Researcher: The target is Snakin-1, from flowering plants: MAGSEIGGTTAFCSGKCQVRCSKASIKDGCLKYCNICCKECKCVPPGTYGNKDQCPCYRDKVVKGTKKPKCP

The starting nanobody, numbered sequentially along its chain, is: QVQLVESGGGLVQAGGSLRLSCAASGRTSGIYLTGWFRQAPGKERDIVAAIYIKSGETYYADSVKGRFTISRDNAKNTVYLQMNSLKPEDTAVYYCNAKSGSPSSGGAISSWGQGTQVTVSS

A model of the two together, with the target as the first chain:
């Protein structure tokens, strides 16, 4: 079995999502979805908005059954 | 489909420096994040540093900030880890990692190198 990256991914995602959501109006909601998306994609776009082309997996996630972006 | 080859590991005295290289080949166009993980005996594999392919923005684990620098050669699909002020607790196998998207799962595919041993003696 390949080595687990879950522990290292959690720290990476938590740190990046804190930055990503630092200017969010509803911070708890932003952090929730940012971390869900980061656990799947192992990536969070830099900065507080935009830059989603740097994390294509994160950019392309949508709310199930819709075309609404899932990830902040 | 992506092959990663690490080099540059070895034995070094505490306070010394090493530079690791990771060359990527194969289907590299989909890679959006590359970086380094390390695994000491009896421990889980932990992230050390990462670099975004498009922007060059970096991430460092708290334990290595100020001592390690990740960089990328734009032309060669090669990422480097400059390790300065090495401590015995940096002793581990260092693995190169690349993230790309998975169309089938909607998640990330991790590609891993074989690992290179770094041993820091006191």
């Amino acid at each position: 079995m390949a080595g687990s990256e879950i522990g290292g991914t959690t720290a990476f995602c938590s740190g990046k999502c804190q930055v990503r959501c630092s200017k969010a109006s509803i911070k708890d909601g932003c952090l929730k979805y940012c971390n869900i998306c980061c656990k799947e994609c192992k990536c969070v776009p830099p900065g507080t908005y935009g830059n989603k082309d740097q994390c294509p997996c994160y950019r392309d996630k949508v709310v199930k059954g819709t075309k609404k972006p899932k990830c902040p | 489909q992506v092959q990663l080859v690490e080099s540059g590991g070895g034995l070094v005295q505490a306070g010394g420096s090493l530079r690791l290289s990771c060359a990527a080949s194969g289907r590299t166009s989909g890679i959006y994040l590359t970086g380094w993980f390390r695994q000491a005996p009896g421990k889980e594999r932990d992230i050390v540093a990462a670099i975004y392919i498009k922007s060059g923005e970096t991430y460092y684990a708290d334990s290595v900030k100020g001592r390690f620098t990740i960089s990328r050669d734009n032309a060669k699909n090669t990422v480097y880890l400059q390790m300065n002020s090495l401590k015995p607790e940096d002793t581990a196998v260092y693995y190169c990692n690349a993230k790309s998207g998975s169309p089938s799962s909607g998640g990330a595919i991790s590609s891993w190198g074989q690992g290179t041993q770094v041993t820091v003696s006191s």

How does it sit?

Modeller: Every structure and outcome here is a prediction, with no binding measurements behind it. CDR1 rests on the target's Phe12, Cys43 and Pro56, while CDR2 stretches from Lys16 to Asp53 and Gln54. CDR3 meets Glu5, Glu40 to Lys42, and Lys61, and the framework touches the target's N-terminal region.

Researcher: Mutations are always in the nanobody, and the partners I name are the target's. Lys54 in CDR2 forms a salt bridge with Asp53, and Lys99 in CDR3 forms one with Glu5. How does binding shift with Lys54→Gly and Lys99→Thr?

Modeller: Sharply downward, in the prediction. No reliable pose emerges. Removing two long, charged side chains may cost too much contact at once.

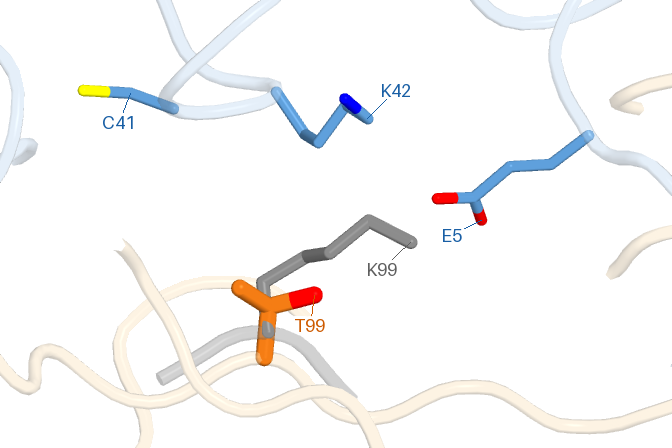
Lys99→Thr overlaid on the parent pose near Glu5 and Lys42, with old side chains gray, new ones orange and target residues blue. These views use one predicted model apiece and draw its polar contacts as dashes; the description keeps to bonds found in a majority of the models.

Researcher: Gly30 in CDR1 has no regular partner, and Thr58 in CDR2 grazes Lys16. Does Gly30→Ser with Thr58→Ile outperform the parent sequence?

Modeller: No, it is predicted to underperform badly. Neither new residue holds a contact, and the nanobody's Ala108 leaves Lys42. Such small changes don't explain the drop.

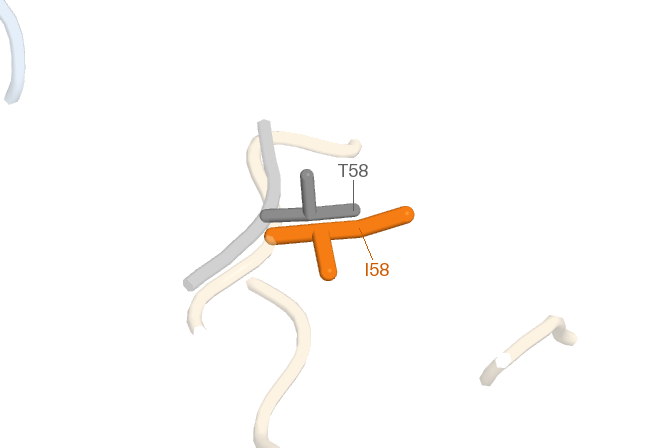
Thr58→Ile, with no target residue close enough to draw.

Researcher: Leu33 in CDR1 lies against Phe12. Tyr52 in CDR2 touches Lys16, Cys43 and Pro46 and hydrogen-bonds to Val44's backbone. Is binding lost with Leu33→Glu and Tyr52→Arg?

Modeller: Yes, predicted binding declines steeply, leaving no trustworthy pose. Charges probably suit this largely nonpolar patch poorly.

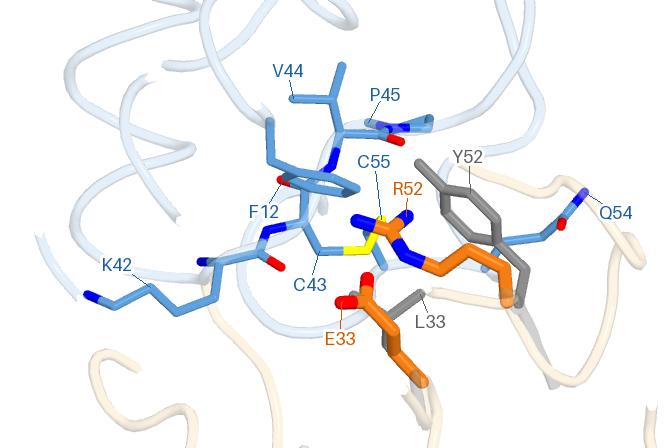
Leu33→Glu and Tyr52→Arg overlaid on the parent pose near Phe12, Cys43 and Val44.

Researcher: Tyr59, also in CDR2, rests on Phe12 and Lys16. Up, down or flat for Tyr52→Leu with Tyr59→Phe?

Modeller: Far down, as modelled, with no dependable placement. Leucine lacks both the ring and the hydroxyl of Tyr52, which may matter, though position 59 loses its hydroxyl too.

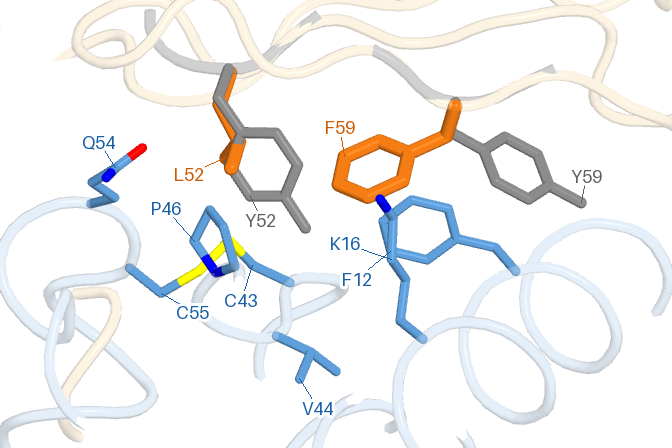
Tyr52→Leu and Tyr59→Phe overlaid on the parent pose near Phe12, Lys16 and Val44.

Researcher: Tyr32 in CDR1 covers Cys43, Pro56 and Cys57 and hydrogen-bonds to Cys41's backbone. Is Tyr32→Leu with Tyr59→Val a gain or a loss?

Modeller: Seemingly a large loss, with no clear pose predicted. Smaller, branched side chains probably cover less surface than the two flat rings.

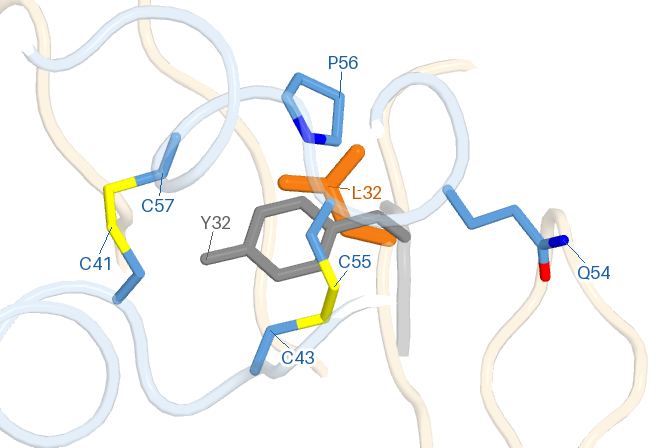
Tyr32→Leu overlaid on the parent pose near Cys41, Cys43 and Pro56.

Researcher: In CDR3, Ala108 touches Cys41 and Lys42 and pairs backbones with Glu40, while Ser110 hydrogen-bonds to Glu5. Is Ala108→Phe with Ser110→Asn beneficial, detrimental or neutral?

Modeller: Detrimental, by prediction. The nanobody shifts, Phe108 lands on Pro56 and Cys57, and Asn110 finds no partner. Some packing is gained, but polar links to Glu5, Glu40, Cys41 and Lys61 go. The ring may be too bulky for alanine's place.

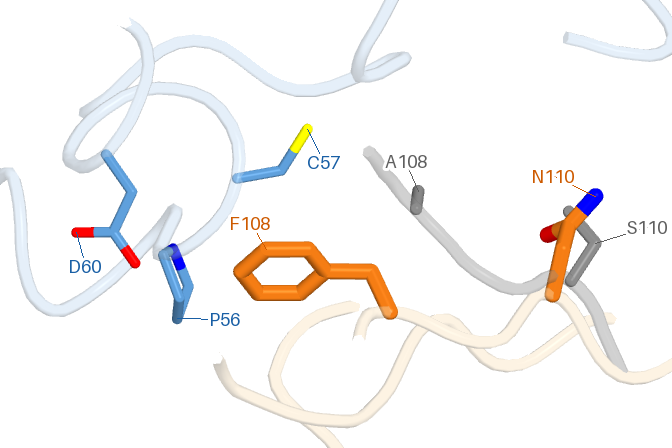
Ala108→Phe and Ser110→Asn near Pro56, Cys57 and Asp60, with the parent overlaid on the new pose.

Researcher: Gly106 in CDR3 hydrogen-bonds through its backbone to Lys61. How does binding shift with Gly106→Arg plus Tyr59→Phe, on the Phe12 patch?

Modeller: It is expected to shift downward. Phe59 keeps both tyrosine contacts, but Arg106 only brushes Lys61, without the hydrogen bond. Like charges may repel, although the missing hydroxyl could also contribute.

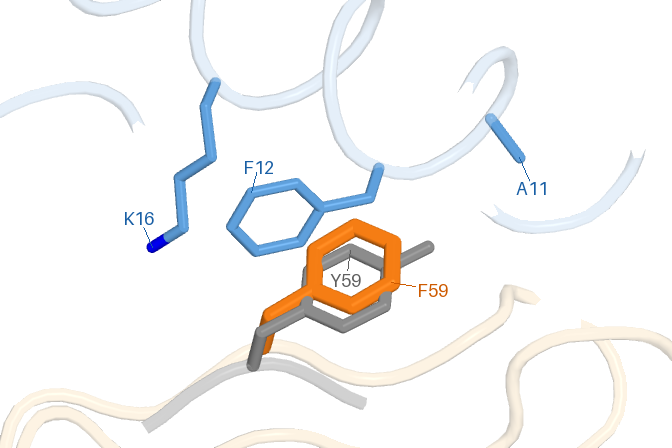
Tyr59→Phe beside Ala11, Phe12 and Lys16.

Researcher: Does Lys54→Ser with Ser110→Asn, changing the partners of Asp53 and Glu5, outperform the parent sequence?

Modeller: No, it does far worse in the prediction, and its pose is uncertain. Both mutants that shorten Lys54 fare badly, as do both with Asn110, so either mutation could be responsible.

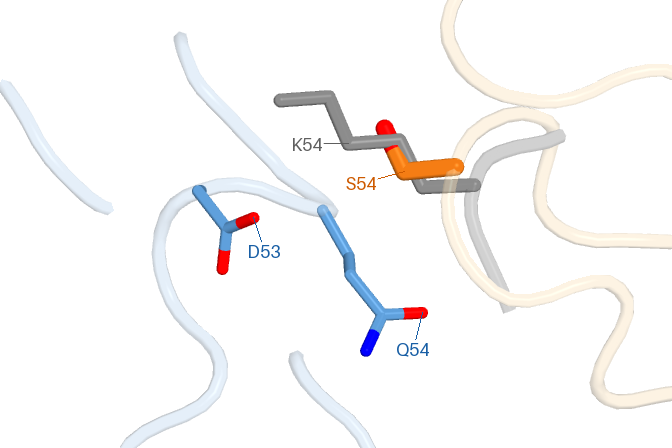
Lys54→Ser beside Asp53 and Gln54.

Researcher: Is binding lost with Leu33→Ile and Tyr52→Trp, beside Phe12 and Val44?

Modeller: Yes, modelled binding falls heavily, with no convincing pose. Both keep their general character, so exact shape may matter: isoleucine branches earlier, and tryptophan is larger and lacks the hydroxyl.

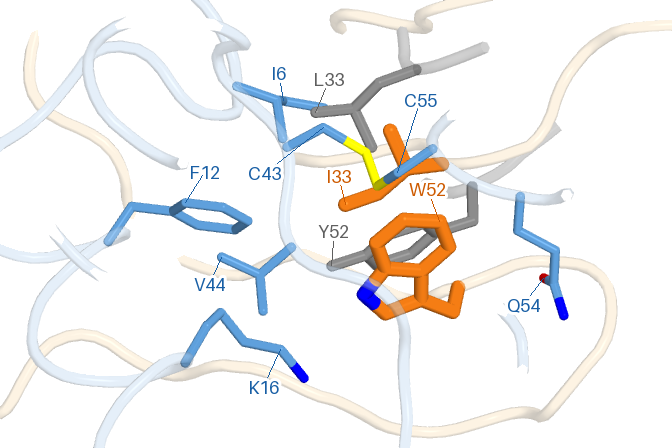
Leu33→Ile and Tyr52→Trp near Phe12, Cys43 and Val44.

Researcher: Up, down or flat for Tyr32→Arg, over Pro56, with Ser110→Val, beside Glu5?

Modeller: Far down, by prediction, and the nanobody cannot be placed reliably. Arginine may substitute poorly for a ring against proline and cysteines, and valine's side chain cannot hydrogen-bond.

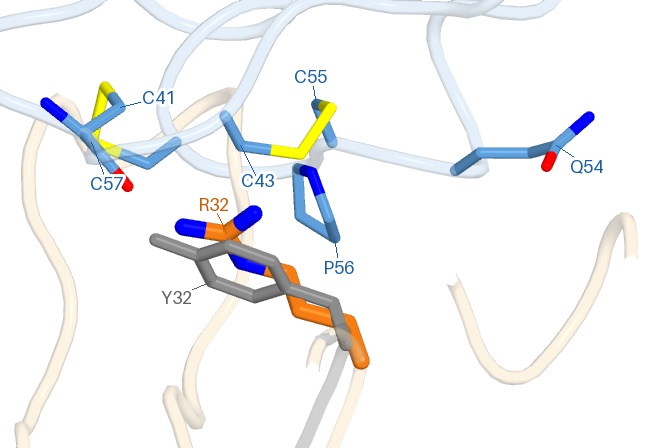
Tyr32→Arg overlaid on the parent pose near Cys43, Pro56 and Cys57.

Researcher: Lys99 touches Lys42 as well as pairing with Glu5, while Ile109 in CDR3 has no lasting contact. Is Lys99→Pro with Ile109→Tyr a gain or a loss?

Modeller: Seemingly a predicted gain, and this becomes the parent sequence. Both new residues lie against Lys42, and the salt bridge is gone. The pose shifts: the nanobody's Leu33 reaches Cys43, Asp46 meets Gly7, and Thr58's backbone bonds to Lys16. Its Tyr32 and Tyr52 leave Cys43, and Tyr32 loses its bond to Cys41. Rings plausibly suit Lys42's hydrocarbon stem better than another positive charge does.

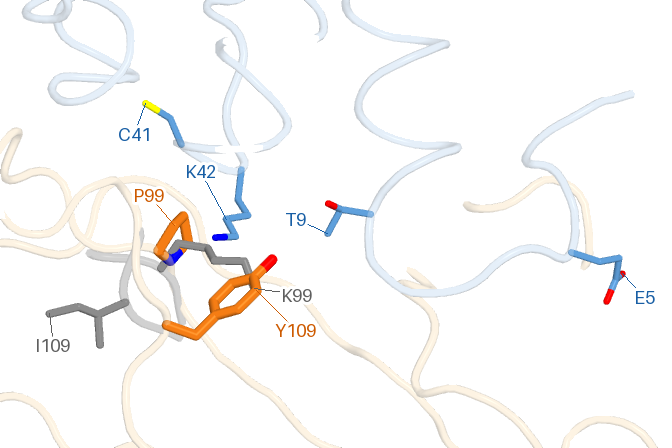
Lys99→Pro and Ile109→Tyr near Glu5, Cys41 and Lys42.

Researcher: In this parent, Ser55 in CDR2 hydrogen-bonds to Gln54, and Gly101 in CDR3 pairs backbones with Cys57. Which label fits Ser55→Val with Gly101→Asn: beneficial, detrimental or neutral?

Modeller: Beneficial, as computed, so both carry forward. Val55 rests on Gln54 and Asn101 on Pro56. The nanobody's Tyr32 gains Asp53 and its Arg45 gains Ile6, while Leu33 leaves Phe12 and Lys54 loses its salt bridge. Added packing may outweigh the lost polar links.

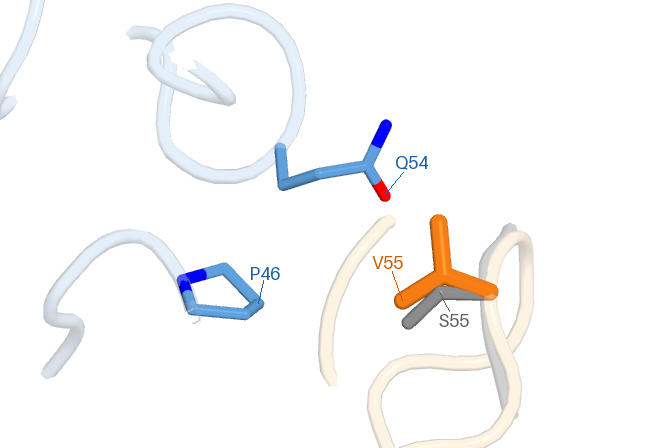
Ser55→Val beside Pro46 and Gln54.

Researcher: In CDR3, Gly107 now pairs backbones with Glu40, and Ala108 has no consistent partner. How does binding shift with Gly107→Ala and Ala108→Gly?

Modeller: Upward, in the prediction, making this the parent sequence. Ala107 loses the Glu40 bond, Gly108 skims Glu40 and Lys42, and the nanobody's Pro103 gains Lys61. Moving the flexible glycine may let the loop settle, but the contacts explain little.

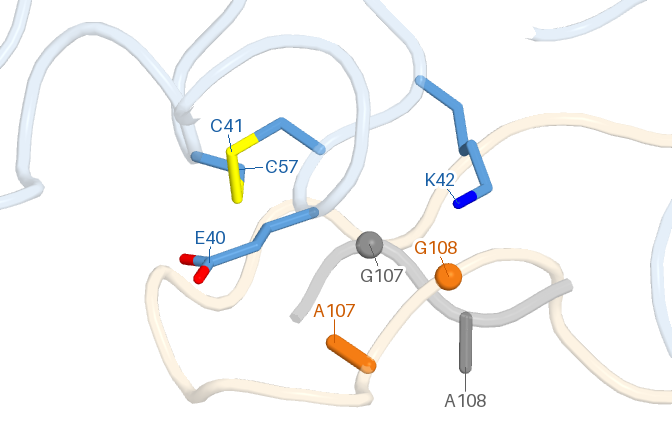
Gly107→Ala and Ala108→Gly near Glu40, Cys41 and Lys42.

Researcher: Asn101 touches Pro56 and, in this parent, pairs backbones with Cys57. Tyr109 lies on Ile6 and Lys42. Does Asn101→Tyr with Tyr109→Thr outperform it?

Modeller: No, it is predicted to fall far short. Tyr101 covers Pro56, Cys57 and Asp60 and hydrogen-bonds to Asp60, but loses the backbone pairing. Thr109 touches only Met1, and framework contacts with Ile6 and Gly7 are lost. Threonine is probably too small to span Ile6 and Lys42.

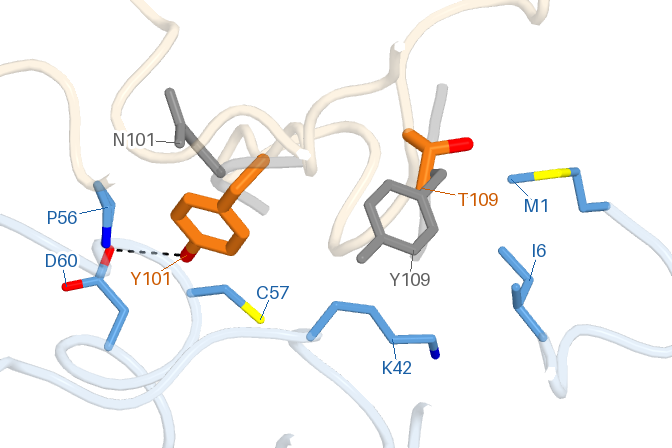
Asn101→Tyr and Tyr109→Thr near Ile6, Lys42, Pro56 and Asp60.

Researcher: Leu33 now sits on Cys43, and Ser102 in CDR3 just grazes Cys57. Is binding lost with Leu33→Phe and Ser102→Ala?

Modeller: Yes, expected binding declines sharply, with no credible pose. Every Leu33 replacement accompanies a large drop, suggesting a close fit there, though none comes alone.

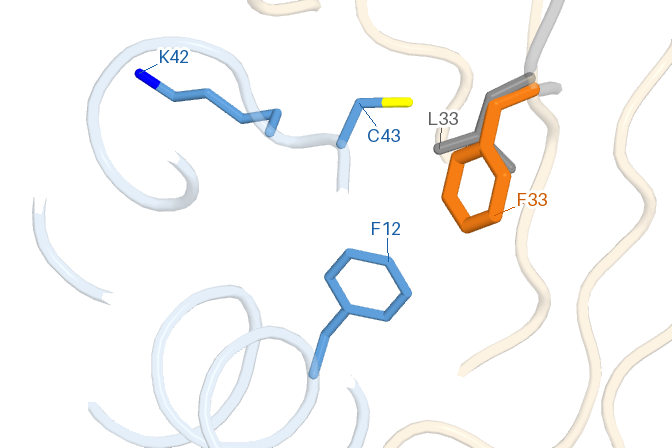
Leu33→Phe near Phe12, Lys42 and Cys43.

Researcher: Up, down or flat for Asn101→Leu, at Pro56 and Cys57, with Tyr109→Leu, at Ile6 and Lys42?

Modeller: Down, as modelled. Leu109 keeps both partners and the nanobody's Pro103 gains Cys57, but Leu101 holds only Pro56, without the backbone bond. The drop is milder than with Tyr101 and Thr109, perhaps because position 109 still bridges its site.

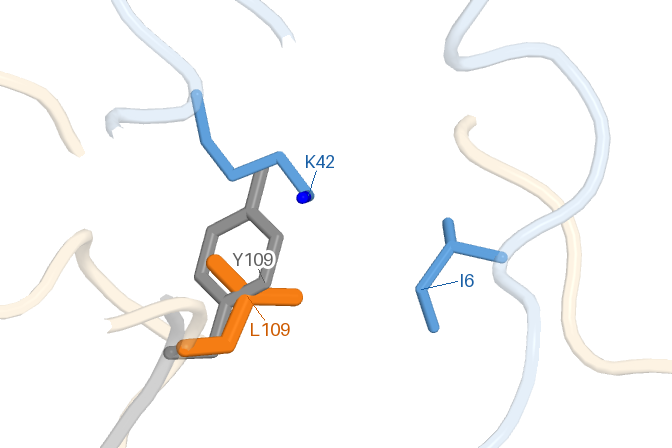
Tyr109→Leu beside Ile6 and Lys42.

Researcher: Which design is best overall?

Modeller: The one combining Ser55→Val, Lys99→Pro, Gly101→Asn, Gly107→Ala, Ala108→Gly and Ile109→Tyr. It is predicted to bind far better than the start, with a confidently modelled interface: QVQLVESGGGLVQAGGSLRLSCAASGRTSGIYLTGWFRQAPGKERDIVAAIYIKVGETYYADSVKGRFTISRDNAKNTVYLQMNSLKPEDTAVYYCNAPSNSPSSGAGYSSWGQGTQVTVSS

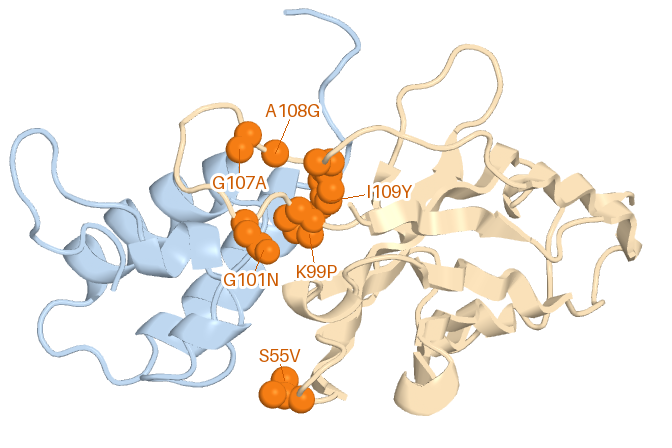
The final complex, target pale blue and nanobody pale orange, with changed side chains as orange spheres.

Researcher: What does this target want from a binder?

Modeller: The predictions favor broad packing supported by backbone hydrogen bonds. In CDR3, that means Pro99 and a large residue like Tyr109 on the target's Lys42, Asn101 on Pro56 and Cys57, and Pro103 on Asp60 and Lys61. In CDR1, they favor Tyr32's ring on Pro56 and Leu33 on Cys43. In CDR2, Tyr52 bonds to Val44, Val55 rests on Gln54, Tyr59 covers Phe12, and Glu57 pairs with Lys16. The framework, including Phe37, Arg45, Ile47 and Trp112, holds the target's Ile6 to Gly8.

The starting salt bridges to Glu5 and Asp53 appear dispensable. The predictions disfavor charged or reshaped side chains at nanobody positions 32, 33 and 52, shortening Lys54, bulk at 108 and a small residue at 109. Because every mutant carries two mutations, each single-position preference remains an inference.